# An antibody Fv against a phage head closure protein

A tryptophan with arginines on either side marked the site on our target, a phage head closure protein from Hyphomicrobiales. Every structure and outcome here was predicted by a model, and none was tested by experiment.

The target: MSRLVREGELRARALLETPVDSVDDAGSLVRVWRPVASVWAKIAPRRGAEVFVAGEQESVLTSEVVVRWRSDVASPMRFRVGARALLIRAAFDPDGQRRFLVCICEEFAA

The starting Fv: VH: QVQLQQSGDDLVKPGASVKLSCKASGYTFTNHDMDWIKQRPGQGLEWIGRIYPKIGDIYYNEIFKGKATLTVDISSSTAYIQLSSLSSEDSAVYFCAREHSETGKLDYWGQGTSVTVSS VL: DIQMTQSPASLSASVGETVTITCRTSGDVFGYLAWYQQKQGKSPQLLVYNANKLADGVPSRFSGSGSVTQYTLKISSLQPEDFGNYYCQHYYKAPYTFGGGTKVEIK

Backbone model:
Amino acid sequence: MSRLVREGELRARALLETPVDSVDDAGSLVRVWRPVASVWAKIAPRRGAEVFVAGEQESVLTSEVVVRWRSDVASPMRFRVGARALLIRAAFDPDGQRRFLVCICEEFAA
Amino acid sequence: QVQLQQSGDDLVKPGASVKLSCKASGYTFTNHDMDWIKQRPGQGLEWIGRIYPKIGDIYYNEIFKGKATLTVDISSSTAYIQLSSLSSEDSAVYFCAREHSETGKLDYWGQGTSVTVSS
Amino acid sequence: DIQMTQSPASLSASVGETVTITCRTSGDVFGYLAWYQQKQGKSPQLLVYNANKLADGVPSRFSGSGSVTQYTLKISSLQPEDFGNYYCQHYYKAPYTFGGGTKVEIK
């Protein structure tokens, strides 16, 4: 993990979304995603692992997403970057100076 | 009232450099990227680059690297573009434009500064 | 780099007509697309952002639509003040390129 985010590397537009959960007419939990803001982001290369869930092989992809610091980014929010949905698992300020926020994200292969 | 007031037009000689200014008012200067856009006479718009004043983060269009240098002065809420090694291709109107922090749209534009490179 | 192809390059229309301008992108811009109007000797002004959202103070006769790689600006019931140049721009990922422009002239 890099200890320093380089300037000029936040090059792609990402949409920050928060989940809004409700119960439909049938009593089922429904999650929709509400846009919060679009932000400039650096998306690190994906890293994958194969795991077994209930006896089935599944792929889990992780990525670091770096954005400018903001106070309202937390799990279980997500980034939409192009066609990708990146679920935020953790967010931290790498140097404590409130300049950047490093977000550890997961996505699942279809 | 958001306003971007650009410096006056310049007539310059080939090979010289020029530094253009864009003074911002009516908003928190450090919370918005500032973009620079070039328009040659009778031509369309070219994106030059953007700068984020709070941390000094800069991105250039590759075709303007080595030509343009973006800077800011936070204390005066002013953005600058310096153009080096001027040639006739640099004769253009140069605009500054503010990015909206949560959408990326260019919602406010300066009036433009005309640079003419005499031969 | 995502290239922007705007058409037509020019058009002539009468007051009261409806015109459509098209912007085609060389790659998906995911709706991060804006339209600007520029009158002779003036700076550009934002009309539409995020493909279909009208900027503050822009008359409702302007509308944007499209997705993926093809986007349109529609001007319904053209007014005398609508003549000028129109540019699309994407802001999905750098560089944030503009279309070549469309000149809308009075017939």

H: and L: mark the binder's heavy and light chains, and target residues have no prefix. Numbering is sequential along each chain.

At the outset, H:R50, H:E99 and L:Y96 surrounded the tryptophan, W40. H:D33 and H:D57 formed salt bridges with R68, while CDR-L3 made backbone hydrogen bonds to R11 and R13. Each step was compared with the baseline, the best design so far.

## L:K93E

This CDR-L3 substitution was computed to be favorable and became the baseline. Lysine had rested on A12, whereas glutamate lay against R11 and formed a salt bridge with it. H:E99 also gained a salt bridge to R13. The charge reversal plausibly suited this arginine-rich surface.

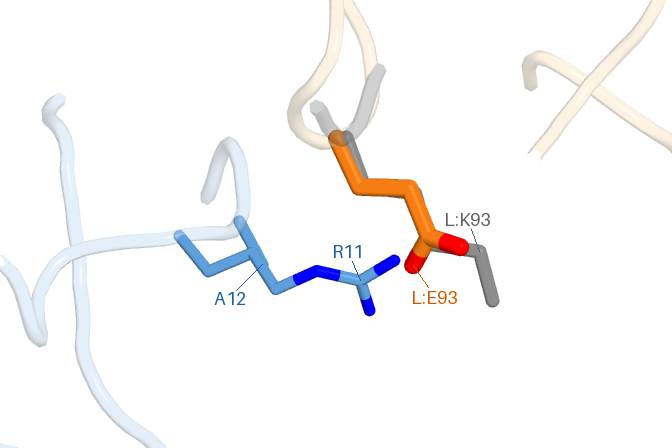
L:K93E beside R11 and A12, with the old side chain gray, the new one orange and target residues blue. Throughout, dashed lines are the polar contacts of just the one model drawn; the discussion ignores those that don't recur across predictions.

## H:E99W

Tryptophan in this CDR-H3 position was far inferior by the score. Glutamate had paired with R13 and both touched and hydrogen-bonded to W40. The variant could not be placed reliably, perhaps because a bulky neutral ring could not reproduce those polar contacts.

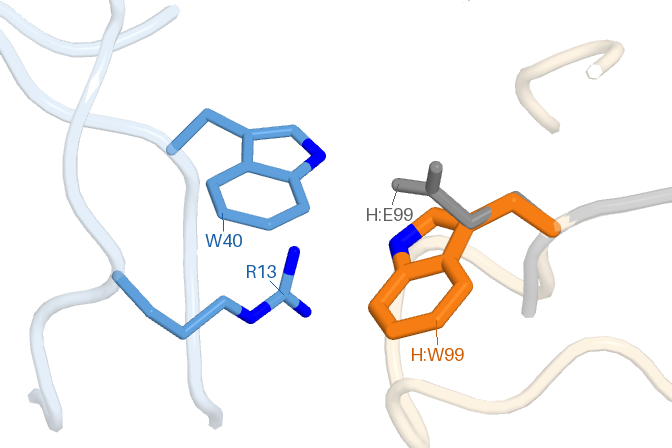
H:E99W with R13 and W40.

## H:Y59K

This CDR-H2 step left the design about as likely to bind, by the model, and was not kept. Tyrosine had covered G8, L10 and R11. Lysine stayed against G8 and hydrogen-bonded to its backbone, which may have offset bringing a positive charge near R11.

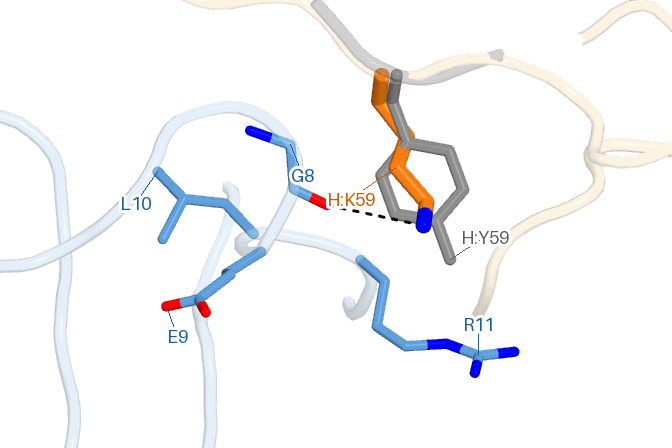
H:Y59K along G8, E9, L10 and R11.

## H:I58Y

The neighboring substitution was computed to be strongly unfavorable. Isoleucine had shared a backbone hydrogen bond with G8, and with tyrosine the binding geometry became uncertain. Since tyrosine has the same backbone, that contact alone did not explain the loss.

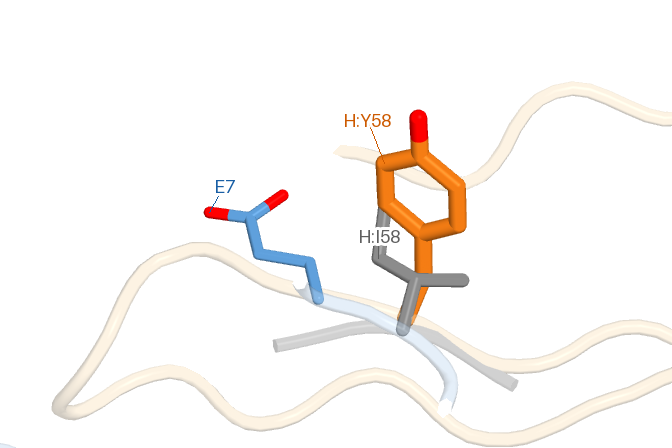
H:I58Y near E7.

## L:E93S

Serine was level with the baseline by the score, so glutamate stayed. The small side chain only grazed R11 and W40, giving up the salt bridge, while L:A94 settled against R11. This suggested that the earlier gain owed more to removing lysine than to adding an acid.

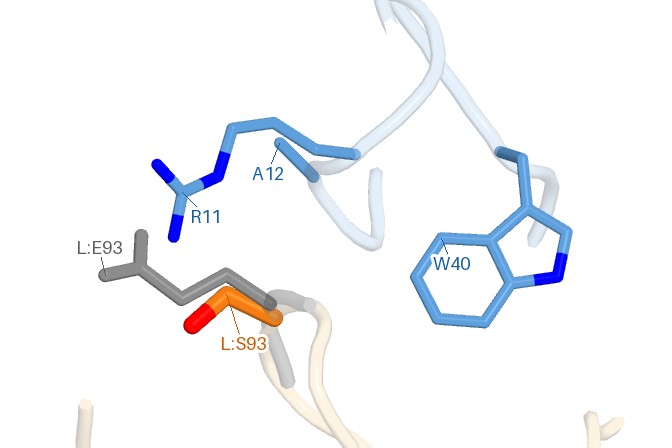
L:E93S with R11, A12 and W40.

## H:D57T

Threonine here made the Fv much less likely to bind, by the model. The CDR-H2 aspartate had linked the R68 side chain and the G8 backbone, and no dependable complex emerged without it. Threonine can hydrogen-bond, so the missing charge was a likely cause.

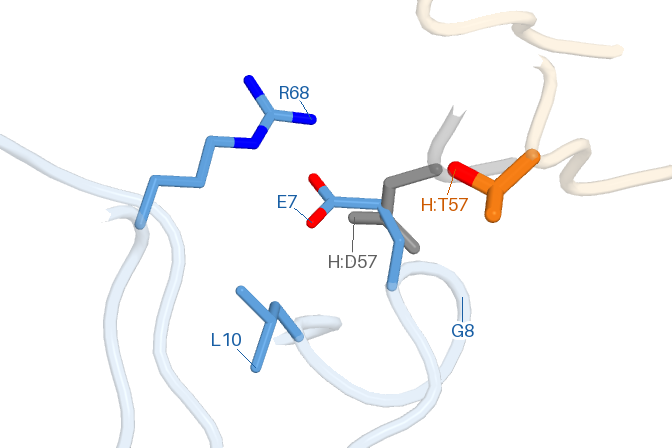
H:D57T among E7, G8, L10 and R68.

## H:Y52Q

This step, also in CDR-H2, proved far inferior by the score. Tyrosine had lain against R68, and the glutamine variant had no well-defined placement. An aromatic ring offers arginine a broad, electron-rich surface that an amide probably could not replace.

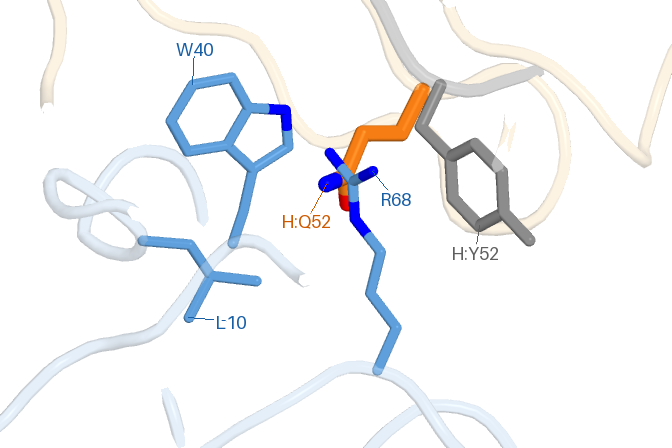
H:Y52Q with L10, W40 and R68.

## H:D33I

In CDR-H1, isoleucine was computed to be highly unfavorable. Aspartate had supplied the other salt bridge to R68, and its replacement left the docking unresolved. A hydrophobic side chain presumably made a poor neighbor for that charge.

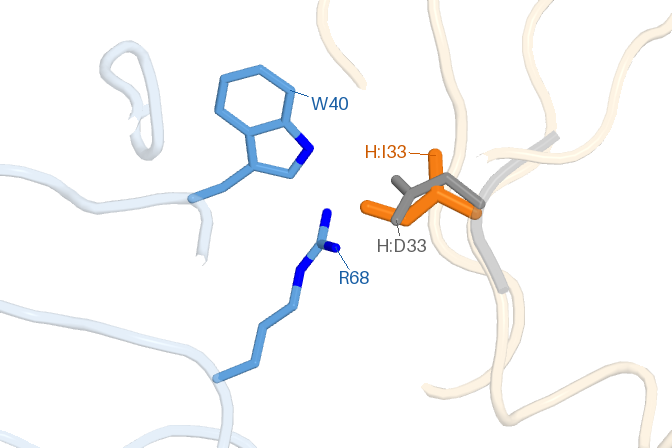
H:D33I beside W40 and R68.

## H:E102Q

Turning this CDR-H3 acid into an amide was inferior by the score. Glutamate had touched A37, hydrogen-bonded through its backbone to S38 and paired with R70. Glutamine lost these contacts, and both it and H:T103 made backbone hydrogen bonds to R13. The salt bridge may have held the loop in position.

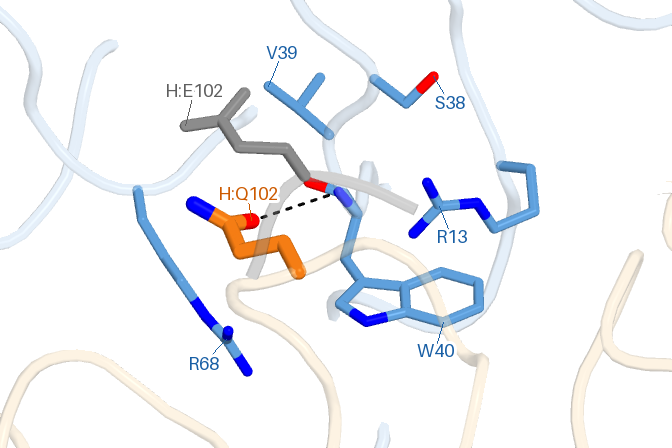
H:E102Q with R13, S38, V39 and W40.

## H:D33K

With lysine, the design was far less likely to bind, by the model. A positive charge replaced the partner of R68, and no trustworthy arrangement was found. Repulsion may have contributed, but neutral isoleucine had also fared badly, pointing to loss of the acid.

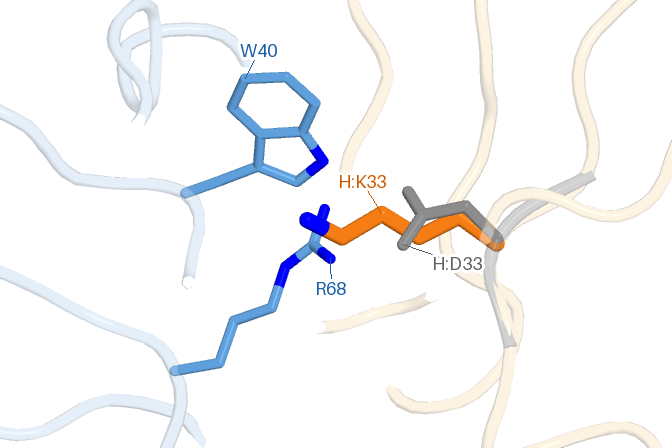
H:D33K beside W40 and R68.

## L:A94D

This CDR-L3 substitution was superior by the score and joined L:K93E in the baseline. Alanine had held R11 only through its backbone, while aspartate pressed against it and formed a salt bridge. H:Y59 gained contacts with E9 and the L10 backbone. These additions apparently outweighed the loss of hydrogen bonds from H:D57 to G8 and H:T103 to S38, and of H:E99's packing against W40.

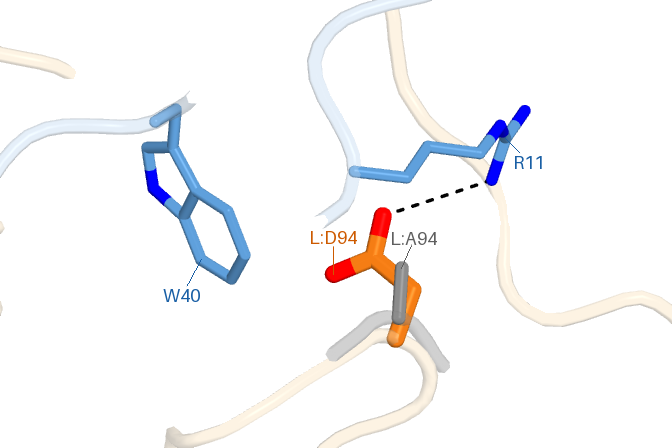
L:A94D with R11 and W40.

## L:Y96T

Threonine in the same loop was computed to be favorable and was carried forward. Like tyrosine, it touched W40. Meanwhile H:T103 regained its bond to S38, L:Y32 met S38, and L:D94 made a backbone hydrogen bond with R11. The smaller side chain may have let the surrounding loops seat better.

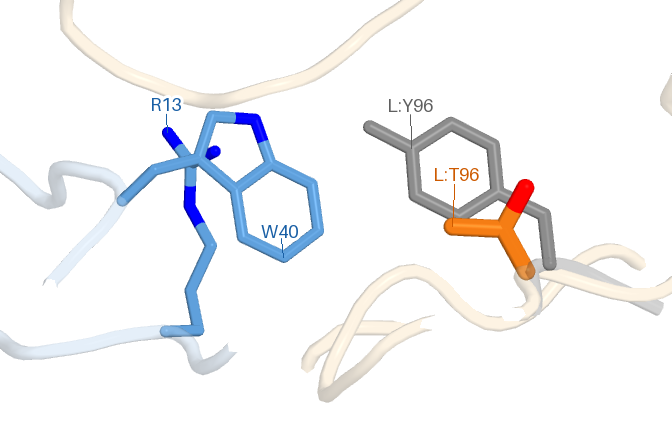
L:Y96T with R13 and W40.

## L:Y32W

Enlarging this CDR-L1 ring was computed to be neutral, and tyrosine remained. Tryptophan preserved the contacts with R13 and S38 and also reached L15. Either aromatic seemed to serve, with no evident benefit from the extra reach.

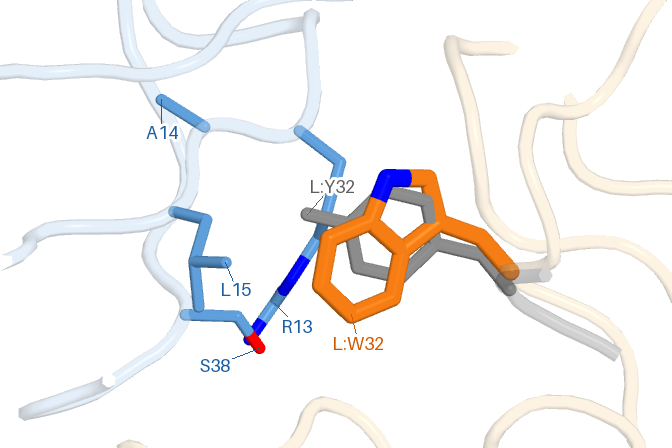
L:Y32W near R13, L15 and S38.

## L:F30Y

Adding one hydroxyl in CDR-L1 was far inferior by the score. Phenylalanine had covered G82 and A83, but tyrosine met only G82. Across the interface, H:I58 lost V5 and G8, and H:Y59 lost E9. A polar tip on this small nonpolar patch may have shifted the whole Fv.

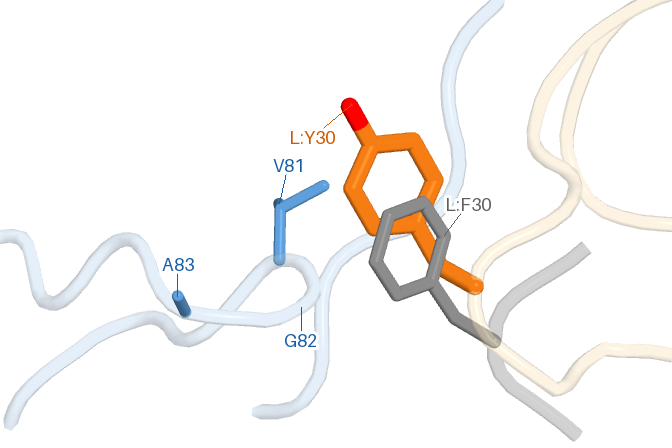
L:F30Y beside V81, G82 and A83.

## H:Y59V

Valine left the Fv less likely to bind, by the model. Tyrosine had by now spanned G8 through R11, whereas valine reached only G8. Salt bridges from H:K65 to E7 and H:E102 to R70 also disappeared. Since the long lysine had been tolerated on an earlier baseline, reach may have mattered more than aromaticity.

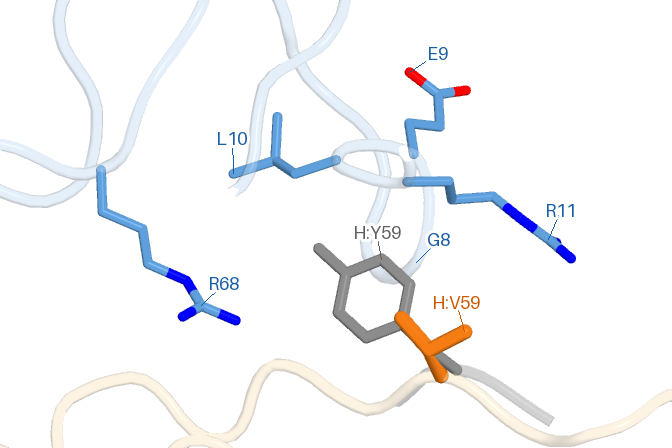
H:Y59V along G8, E9, L10 and R11.

## L:Y32E

This substitution was computed to be severely unfavorable. Tyrosine had rested against R13 and S38, and glutamate gave no reliable complex. Together with the tolerated tryptophan, this implied that the position needed a ring's packing surface, even with an arginine next door.

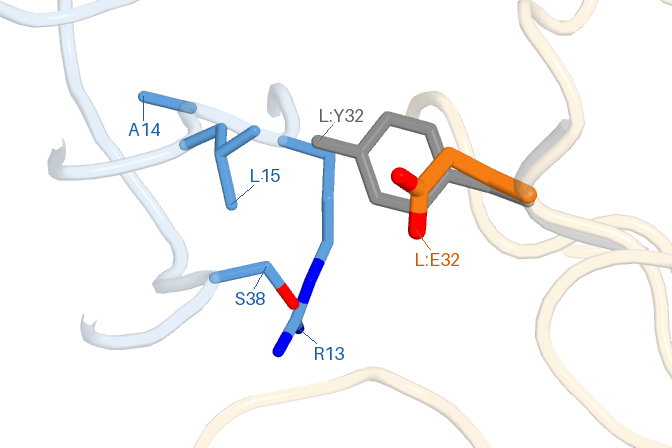
L:Y32E near R13, L15 and S38.

## H:D57Y

By the score, tyrosine here was greatly inferior. The salt bridge to R68 was removed, and the Fv's orientation became uncertain. With small and large neutral replacements both faring badly, charge looked like the common factor.

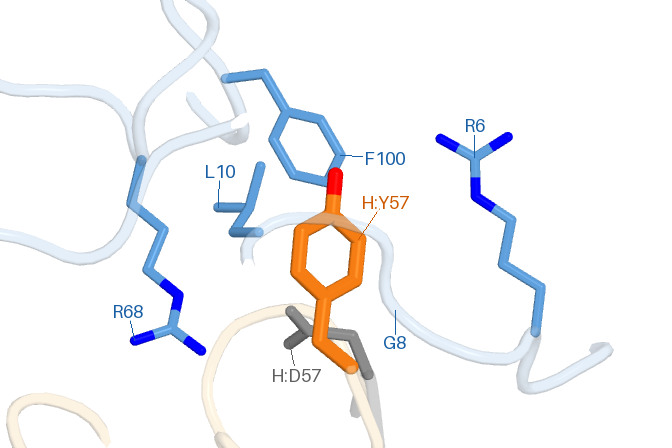
H:D57Y among R6, G8, R68 and F100.

## H:E99Y

The model made this variant much less likely to bind. Glutamate had connected R13 and W40, and tyrosine, like tryptophan before it, yielded no convincing placement. Added bulk, lost charge or both could have been responsible.

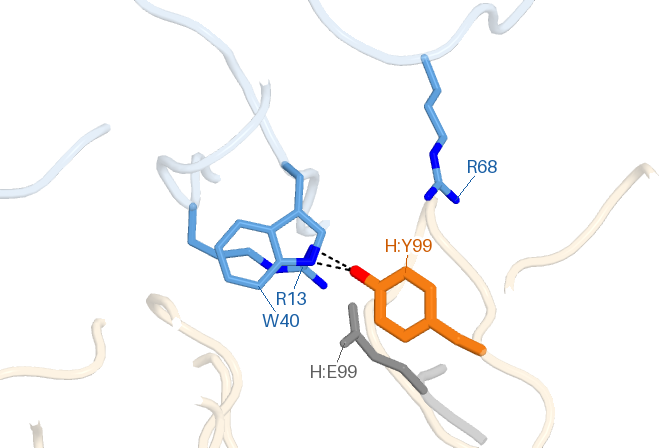
H:E99Y with R13, W40 and R68.

## L:K93E, L:A94D and L:Y96T together

The best design carried these three CDR-L3 substitutions. It was far superior to the start by the score, and its interface was predicted with confidence.

Its sequence: VH: QVQLQQSGDDLVKPGASVKLSCKASGYTFTNHDMDWIKQRPGQGLEWIGRIYPKIGDIYYNEIFKGKATLTVDISSSTAYIQLSSLSSEDSAVYFCAREHSETGKLDYWGQGTSVTVSS VL: DIQMTQSPASLSASVGETVTITCRTSGDVFGYLAWYQQKQGKSPQLLVYNANKLADGVPSRFSGSGSVTQYTLKISSLQPEDFGNYYCQHYYEDPTTFGGGTKVEIK

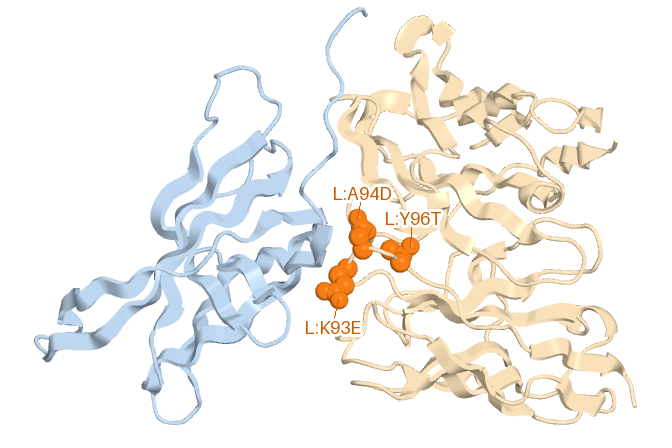
The final complex, with the target pale blue, the binder pale orange and the substituted side chains as orange spheres.

What did this target want? The predictions favored acids placed against its arginines: H:D33 and H:D57 at R68, H:E99 between R13 and W40, H:E102 at R70, and L:D94 at R11. They also favored aromatic packing from H:Y52 on R68, tyrosine or tryptophan at L:32, and phenylalanine at L:30. Isoleucine suited H:58, a long side chain suited H:59, and the compact threonine suited L:96. At L:93, glutamate and serine served about equally.

The predictions argued against lysine at L:93, removing the heavy chain's paired acids, and large rings at H:58 or H:99. They also disfavored a hydroxyl on the L:30 ring, and trading the rings at H:52 or L:32 for polar side chains.